# Substitutions in an antibody Fv against a PemK/MazF family toxin

The target was a type II toxin-antitoxin system PemK/MazF family toxin from Micromonosporaceae.

Target sequence: MRRGDVHEYAIGSRIVRAVIVSAVQYAPGRIAMAPVVEVDPRGKAFGLAVPTNAADPLTGSVDVGRIRPADPDLVRARVGMMSAATMSRISAALKDFLDLD

Starting Fv, numbered sequentially along each chain: VH: EVQLVESGGGLVKPGGSLKLSCAASGFTMSESWMSWVRQSPEKRLEWVAEVTKRGSKTYYPDTLTGRFTISRDNAKNTLYLEMTSLRSEDTAMYYCASLENGKEYWGQGTLVTVSA VL: DIVMTQSPSSLAVSVGEKVTMSCRSSQSLSTGGGSKYNIAWFQQKPGQSPKMLIYWGTQRHSGVPDRFTGSGSGTDFTLTISSVQAEDLAVYYCKQYNIPSTFGGGTKLEIK

Co-folded model of the target and the binder:
């Protein structure tokens, strides 16, 4: 598992798709993920939701505002890897969410 | 190649108990979610138990909760299903299945017959 | 629990014909977008265990011929066999992968 990977993840009875957004090398077994959700009509210009593009392994929006720690035992299949362009926008949204310079 | 070999099936009276085993080879079992699925004589398929990679979570349908227990021993590459308070409707072929990167592989099954 | 309803329960066709069969779920199988749904299709030939044909709604499992196509979205999913072969005689099941996982009742395909 590495930053930019998209995995199935179990939240209760639901299996969702989520993107690894943490640098997993520094804390083995401690990963953070952001869920892929339906496209948010508020758009990418102002929200913490980053729309996917055609190079991404699935369609939706990455909701950076719902970043969460993830239990590696609840991580399932790897769906694919997010494109560099989408990961760059996710990084920018994380910076905004965490109020970083 | 992925191989899953079930064993431990047989004839048991109602109210009895049975423990099934599944020997796994040809893949890294500790990286897969594992499950048991049964098929009735009427050919209906029913998922009966599932366990996470390291066994920290187990899942069952509400109708089987408390009677069936799934467990795994990753050091032995073996999956288990302990069944108690068996009933005639539990008569089925029991399959072991692995879920690896979206792909699911099944064994040949072991037959459990519950009759008086 | 998510109920999976398959139709038809059975059908018979000649070799070379196109077959479609459907699976409907009681809840959406979307996972946050319009792709890689939580559904698979299985084939069970006489005397054999079920084998996965299609996963994530559209992806063929290893070695599955191109004549098998999975499609659909939301709650409505279809397995299509573009040109049926004699060896396609089987019962076909759909399975959804939320928890608890559930199967459809199956579609029995017979060859005339």
């Amino acid at each position: 598992m590495r930053r930019g990977d998209v995995h199935e993840y179990a939240i209760g009875s639901r299996i969702v798709r989520a993107v690894i957004v943490s640098a997993v090398q520094y804390a083995p077994g401690r990963i953070a993920m952001a869920p892929v959700v339906e496209v948010d009509p508020r758009g990418k210009a102002f929200g913490l939701a980053v729309p996917t593009n055609a190079a991404d392994p699935l369609t939706g929006s990455v909701d950076v505002g719902r970043i969460r720690p993830a239990d590696p035992d609840l991580v399932r299949a790897r769906v694919g890897m997010m494109s560099a362009a989408t990961m760059s926008r996710i990084s920018a949204a994380l910076k905004d969410f965490l109020d970083l310079d | 190649e992925v191989q899953l070999v079930e064993s431990g099936g047989g004839l048991v009276k109602p109210g009895g108990s049975l423990k099934l085993s599944c020997a796994a080879s040809g893949f890294t079992m500790s990286e897969s979610w594992m499950s048991w699925v049964r098929q009735s004589p009427e050919k209906r398929l029913e998922w009966v138990a599932e366990v996470t990679k390291r066994g920290s979570k187990t899942y069952y349908p509400d109708t089987l909760t408390g009677r069936f227990t799934i467990s795994r021993d990753n050091a032995k590459n073996t999956l288990y299903l302990e069944m108690t308070s068996l009933r005639s409707e539990d008569t089925a072929m029991y399959y072991c299945a692995s879920l690896e990167n979206g792909k699911e592989y099944w064994g040949q099954g072991t037959l459990v017959t519950v009759s008086a | 629990d998510i109920v999976m309803t398959q139709s038809p329960s059975s059908l018979a066709v000649s070799v070379g014909e196109k077959v479609t069969m459907s699976c409907r779920s009681s809840q959406s199988l979307s996972t946050g977008g319009g792709s890689k749904y939580n559904i698979a299709w299985f084939q069970q030939k006489p005397g054999q265990s079920p084998k996965m044909l299609i996963y994530w709604g559209t992806q063929r499992h290893s070695g599955v011929p191109d004549r098998f196509t999975g499609s659909g979205s939301g709650t409505d999913f279809t397995l299509t066999i573009s040109s049926v072969q004699a060896e396609d005689l089987a019962v076909y099941y759909c399975k959804q992968y939320n928890i608890p996982s559930t199967f459809g009742g199956g579609t029995k395909l017979e060859i005339k």

All structures and binding effects described here were computed, and none was measured.

1. Heavy-chain Ser56Arg with light-chain Ser35Arg was predicted to bind worse than the starting design, which remained the reference. Heavy-chain Arg56 exchanged hydrogen bonds to target Asp73 for packing there and a salt bridge to target Asp71. Light-chain Arg35 lost serine's hydrogen bond to the target Thr59 backbone and found no stable partner. New hydrogen bonds from light-chain Thr31 and Gly33 apparently did not compensate.

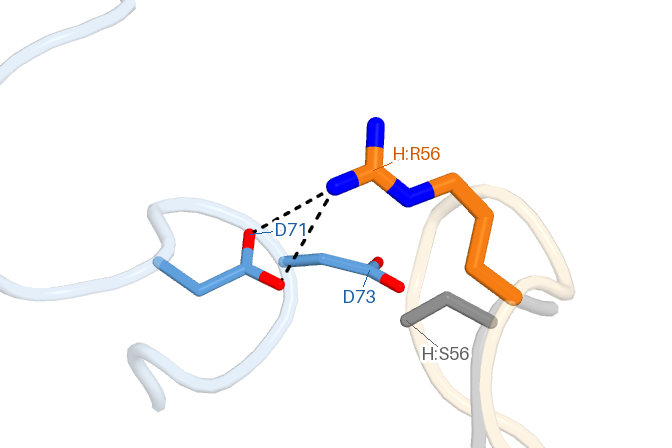
Heavy-chain Ser56Arg is shown with the old side chain in gray, the new one in orange, and target Asp71 and Asp73 in blue. The close-ups each come from a single predicted structure, whose polar contacts are dashed; only those that persist from model to model count as bonds in the text.

2. With light-chain Ser30His and Gly33Glu, computed affinity declined sharply relative to the reference. Light-chain Ser30 had hydrogen-bonded to target Glu38, while Gly33 in the same loop had grazed target Glu38, Thr59 and Gly60. The variant could not be placed reliably, so its contacts offered no explanation.

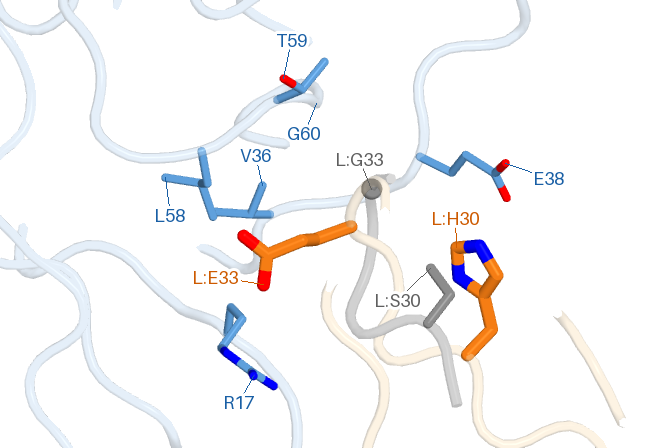
Light-chain Ser30His and Gly33Glu are shown with target Arg17, Glu38, Thr59 and Gly60.

3. Heavy-chain Ser56Arg and Leu99Tyr, placed in the reference, seemed favorable to predicted binding and were carried forward. Heavy-chain Leu99 had scarcely reached target Arg76, whereas tyrosine packed against target Glu8, Arg76 and Ala77 and hydrogen-bonded to that glutamate. Heavy-chain Glu50 also gained a salt bridge to target Arg76, while heavy-chain Arg56 kept only its backbone hydrogen bond to target Asp73. A ring with a polar tip plausibly filled an underused space, although neither substitution was tested alone.

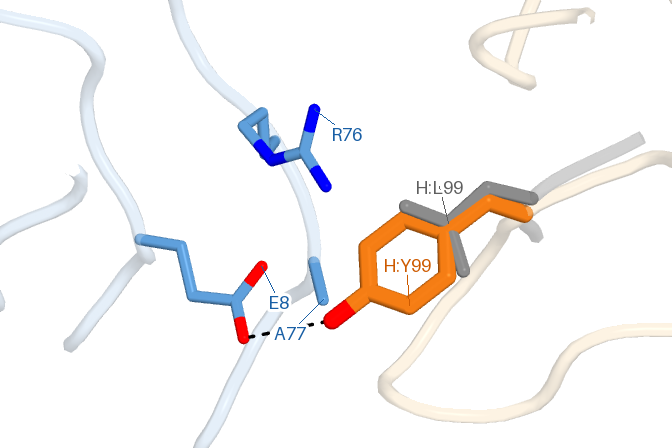
Heavy-chain Leu99Tyr is shown with target Glu8, Arg76 and Ala77.

4. Heavy-chain Thr52Lys with light-chain Gly33Leu greatly weakened predicted binding. Heavy-chain Thr52 had packed against target Asp73 and hydrogen-bonded to it, and light-chain Gly33 had brushed target Val36 and Thr59. No dependable binding arrangement emerged. Lysine complements aspartate in charge, but either larger side chain may have lacked room.

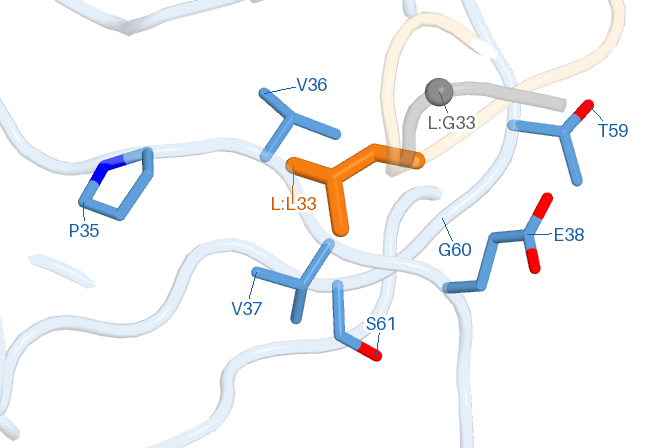
Light-chain Gly33Leu is overlaid on the reference pose, with target Val36, Glu38, Thr59 and Gly60.

5. Versus the reference, heavy-chain Thr52Tyr with light-chain Ser35His was predicted to bind far worse. The pair replaced two small hydroxyl-bearing residues that had hydrogen-bonded to target Asp73 and the target Thr59 backbone, respectively. Rings may be unable to reproduce those close contacts, but the modelled complex was too uncertain to show this.

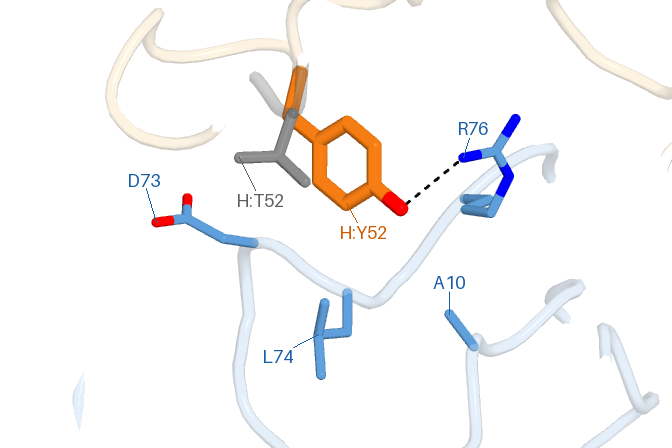
Heavy-chain Thr52Tyr is shown with target Ala10, Asp73, Leu74 and Arg76.

6. In silico, the affinity of the heavy-chain Asn101Ser and light-chain Ser30Asp variant was about on par with the reference, which was retained. Heavy-chain Ser101 lost asparagine's hydrogen bond to the target Arg78 backbone. Light-chain Asp30 kept a backbone hydrogen bond to target Arg14 but brought a like charge near target Glu38. Both apparent drawbacks seemed to be tolerated.

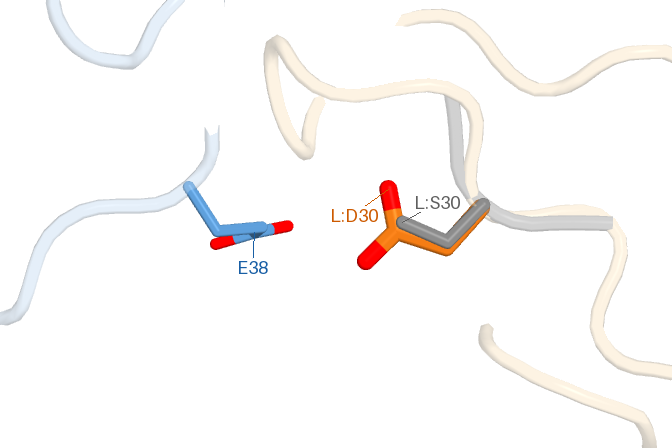
Light-chain Ser30Asp is shown with target Glu38.

7. Heavy-chain Arg54Leu with light-chain Asn38Asp seemed inconsequential for predicted binding and was not kept. Heavy-chain Leu54 preserved arginine's packing and backbone hydrogen bond with target Asp73, suggesting that the charge was dispensable. Light-chain Asp38 traded hydrogen bonds to target Ile15 and Arg17 for a salt bridge to the latter, but lay near the negative target Glu8. Other contacts shifted in both directions, so gains and losses may have cancelled.

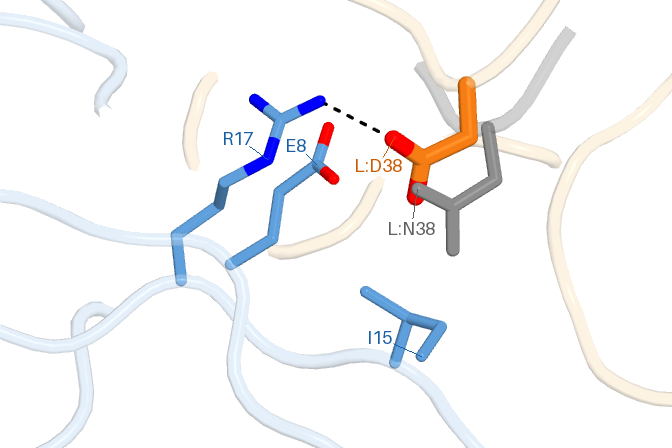
Light-chain Asn38Asp is shown with target Glu8, Ile15 and Arg17.

8. Light-chain Thr31Arg and Asn98Ile severely weakened modelled binding. The threonine had rested against target Arg17, and the asparagine had packed against target Arg14 and hydrogen-bonded to the target Ile15 backbone. The variant had no trustworthy placement. A bulky positive residue beside target Arg17 was one possible cause, and isoleucine's inability to form side-chain hydrogen bonds was another.

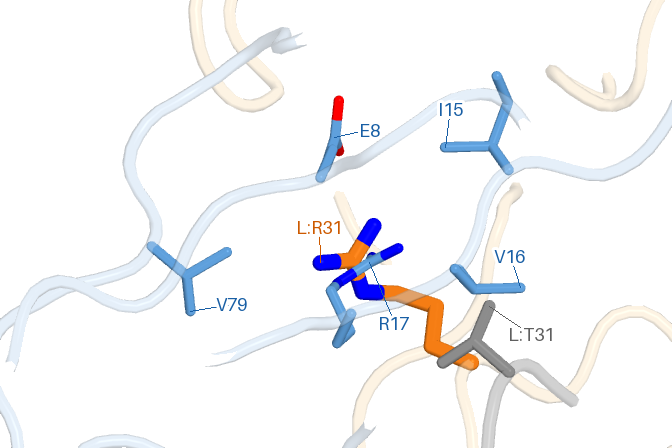
Light-chain Thr31Arg is overlaid on the reference pose, with target Glu8, Ile15, Val16 and Arg17.

9. Versus the reference, heavy-chain Tyr59Arg with light-chain Gly33Glu was expected to bind worse. Heavy-chain position 59 made only glancing contact before and after. Light-chain Glu33 went beyond glycine's faint contacts, forming a salt bridge to target Arg17 and packing against target Leu58. Heavy-chain Lys57 also gained a salt bridge, but heavy-chain Trp33, Glu50 and Arg56 lost contacts with target Ala10, Arg76 and Asp73, respectively. Those losses may have outweighed the new charge pairs.

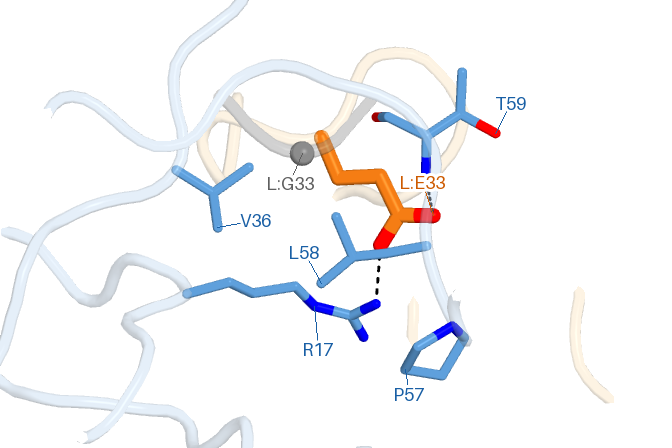
Light-chain Gly33Glu is shown with target Arg17, Val36, Leu58 and Thr59.

10. With heavy-chain Gly102Met and light-chain Thr31Trp, computed affinity fell far below that of the reference. Methionine packed against target Ala77, which glycine had hardly reached. Tryptophan kept threonine's packing against target Arg17 and added contacts that included target Glu8 and Ile15. However, light-chain Ser35 lost its hydrogen bond to target Thr59, and light-chain Lys36 lost its hold on target Arg17 and Val79. The added bulk may have displaced this light-chain loop.

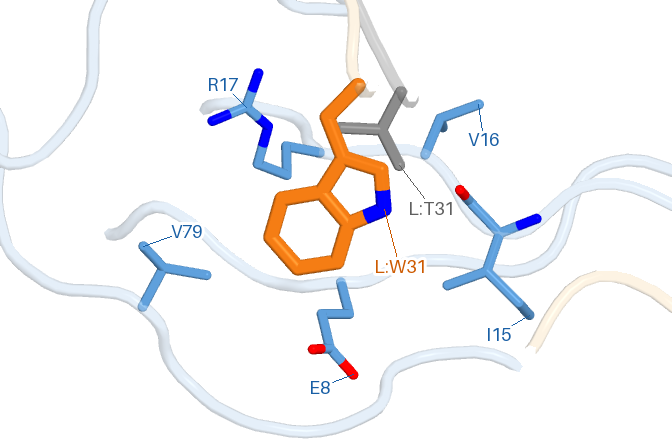
Light-chain Thr31Trp is shown with target Glu8, Ile15, Arg17 and Val79.

11. Heavy-chain Arg54Ala and Lys57Tyr appeared favorable to predicted binding, and the variant became the reference. Lysine had packed only against target Leu74, whereas tyrosine covered target Asp71, Asp73 and Leu74 and hydrogen-bonded to the first. Alanine lost arginine's packing but kept the backbone hydrogen bond to target Asp73. The broader aromatic contact plausibly outweighed this loss and those at heavy-chain Trp33 and Glu50, though the two substitutions were not separated.

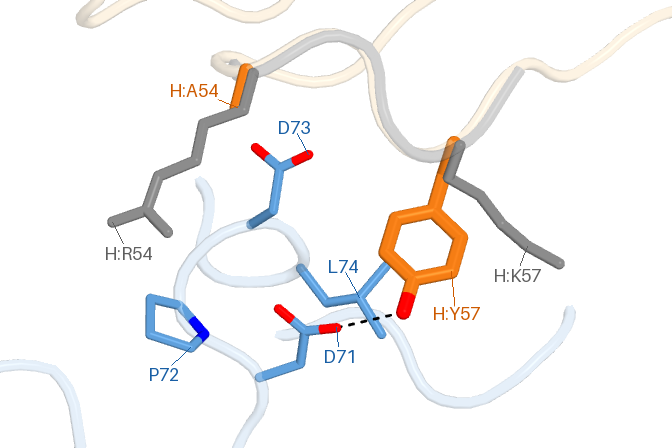
Heavy-chain Arg54Ala and Lys57Tyr are shown with target Asp71, Pro72, Asp73 and Leu74.

12. Light-chain Tyr97Thr and Asn98Arg weakened predicted binding. The first removed a backbone hydrogen bond to target Arg76, and the second removed a hydrogen bond to the target Ile15 backbone. Both new residues only skimmed the surface, and light-chain Ile99 lost packing against target Ser13. Restored contacts at heavy-chain Trp33 and Glu50 apparently could not offset the looser light-chain loop.

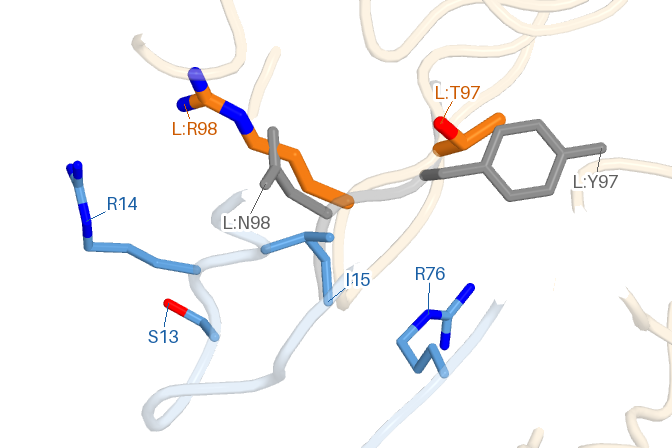
Light-chain Tyr97Thr and Asn98Arg are shown with target Ser13, Arg14, Ile15 and Arg76.

13. Versus the reference, heavy-chain Lys53Ile with Gly102Ser was predicted to bind far worse. Isoleucine kept the backbone hydrogen bond to target Asp73 but lost lysine's side-chain bond to the target Val75 backbone. Serine, like glycine, only grazed target Ala77, and light-chain Ser28 gained a hydrogen bond to target Arg14. These modest changes did not explain so large a decline.

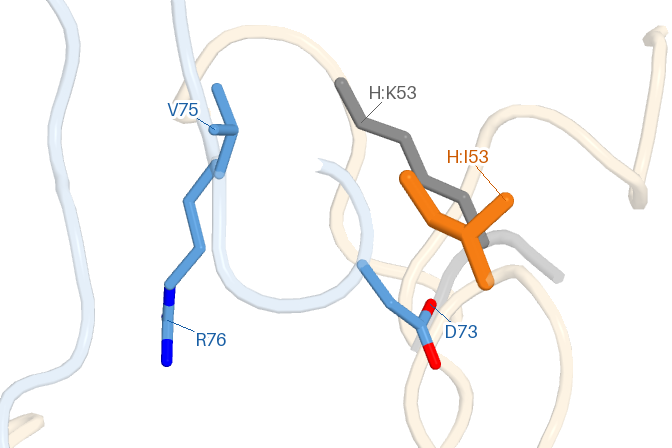
Heavy-chain Lys53Ile is shown with target Asp73, Val75 and Arg76.

14. In silico, the affinity of the light-chain Thr31Pro and Ile99Phe variant improved over the reference, and both substitutions were kept. Proline extended threonine's packing against target Arg17 to target Val16. Phenylalanine preserved isoleucine's packing against target Ser13 and Ile15 and its backbone pairing with the former. Light-chain Ser35 gained a backbone hydrogen bond to target Thr59, and heavy-chain Glu50 regained its salt bridge to target Arg76. Proline may have steadied its loop, or phenylalanine may have fitted more closely.

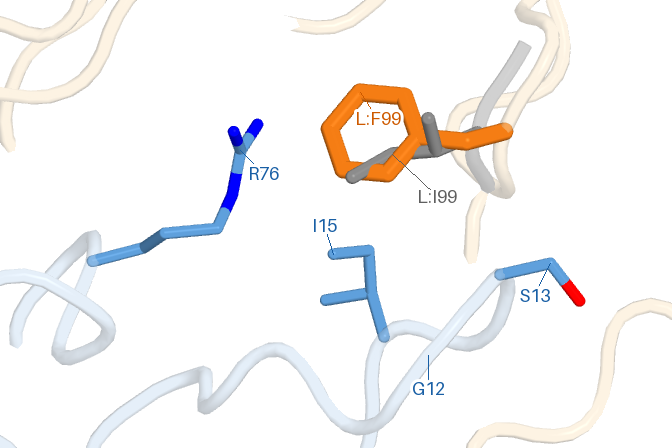
Light-chain Ile99Phe is shown with target Gly12, Ser13, Ile15 and Arg76.

15. Light-chain Asn38Ser and Asn98Tyr greatly weakened predicted binding. Both asparagines had hydrogen-bonded to the target Ile15 backbone, and light-chain Asn38 had also bonded to target Arg17. Serine scarcely reached that arginine, and tyrosine offered only packing against target Ile15. Light-chain Ser35 also lost hydrogen bonds to target Thr59. Losing these polar anchors probably outweighed new bonds from light-chain Gly32 and Lys36.

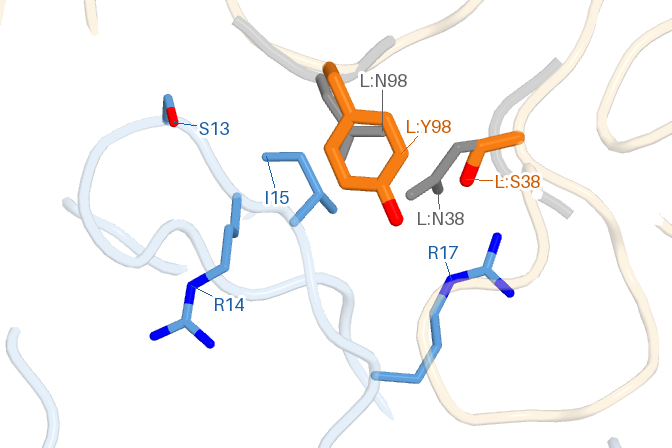
Light-chain Asn38Ser and Asn98Tyr are shown with target Ser13, Arg14, Ile15 and Arg17.

The best design came from trial 14 and was predicted to bind far better than the start, with a confidently modelled interface. It carried heavy-chain Arg54Ala, Ser56Arg, Lys57Tyr and Leu99Tyr, and light-chain Thr31Pro and Ile99Phe.

Final sequence: VH: EVQLVESGGGLVKPGGSLKLSCAASGFTMSESWMSWVRQSPEKRLEWVAEVTKAGRYTYYPDTLTGRFTISRDNAKNTLYLEMTSLRSEDTAMYYCASYENGKEYWGQGTLVTVSA VL: DIVMTQSPSSLAVSVGEKVTMSCRSSQSLSPGGGSKYNIAWFQQKPGQSPKMLIYWGTQRHSGVPDRFTGSGSGTDFTLTISSVQAEDLAVYYCKQYNFPSTFGGGTKLEIK

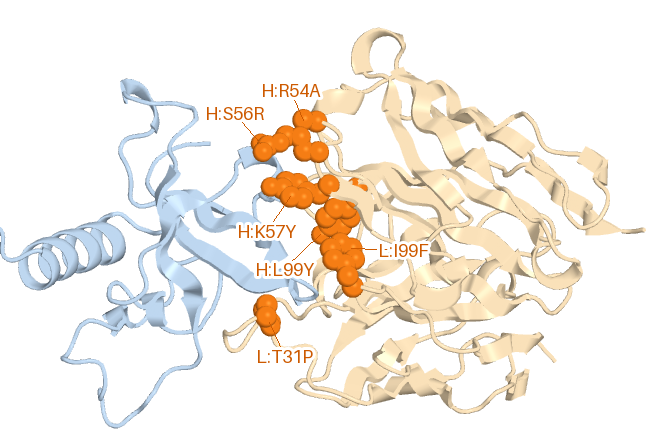
The final complex is shown with the target in pale blue, the binder in pale orange, and side chains that differ from the start as orange spheres.

Because substitutions came in pairs, preferences at single positions remain inferences. On the heavy chain, the predictions favored tyrosines that both packed and hydrogen-bonded to acidic residues: Tyr57 facing target Asp71, and Tyr99 facing target Glu8. Target Asp73 was held by the small, polar heavy-chain Thr52 and by the backbone of heavy-chain positions 53, 54 and 56, with position 54 accepting varied side chains. Heavy-chain Trp33 and Glu50 supplied an aromatic surface and a countercharge for target Arg76.

On the light chain, the predictions favored compact Pro31 together with hydrophobic Phe99, small Gly33 and Ser35 near target Thr59, and the amides of Asn38 and Asn98 against the target Ile15 backbone. They disfavored pairs that enlarged heavy-chain Thr52 or Gly102, replaced heavy-chain Lys53 or light-chain Asn98, or put bulky residues at light-chain positions 31, 33 or 35. Extra salt bridges or packing did not reliably improve predicted binding when existing hydrogen bonds were lost.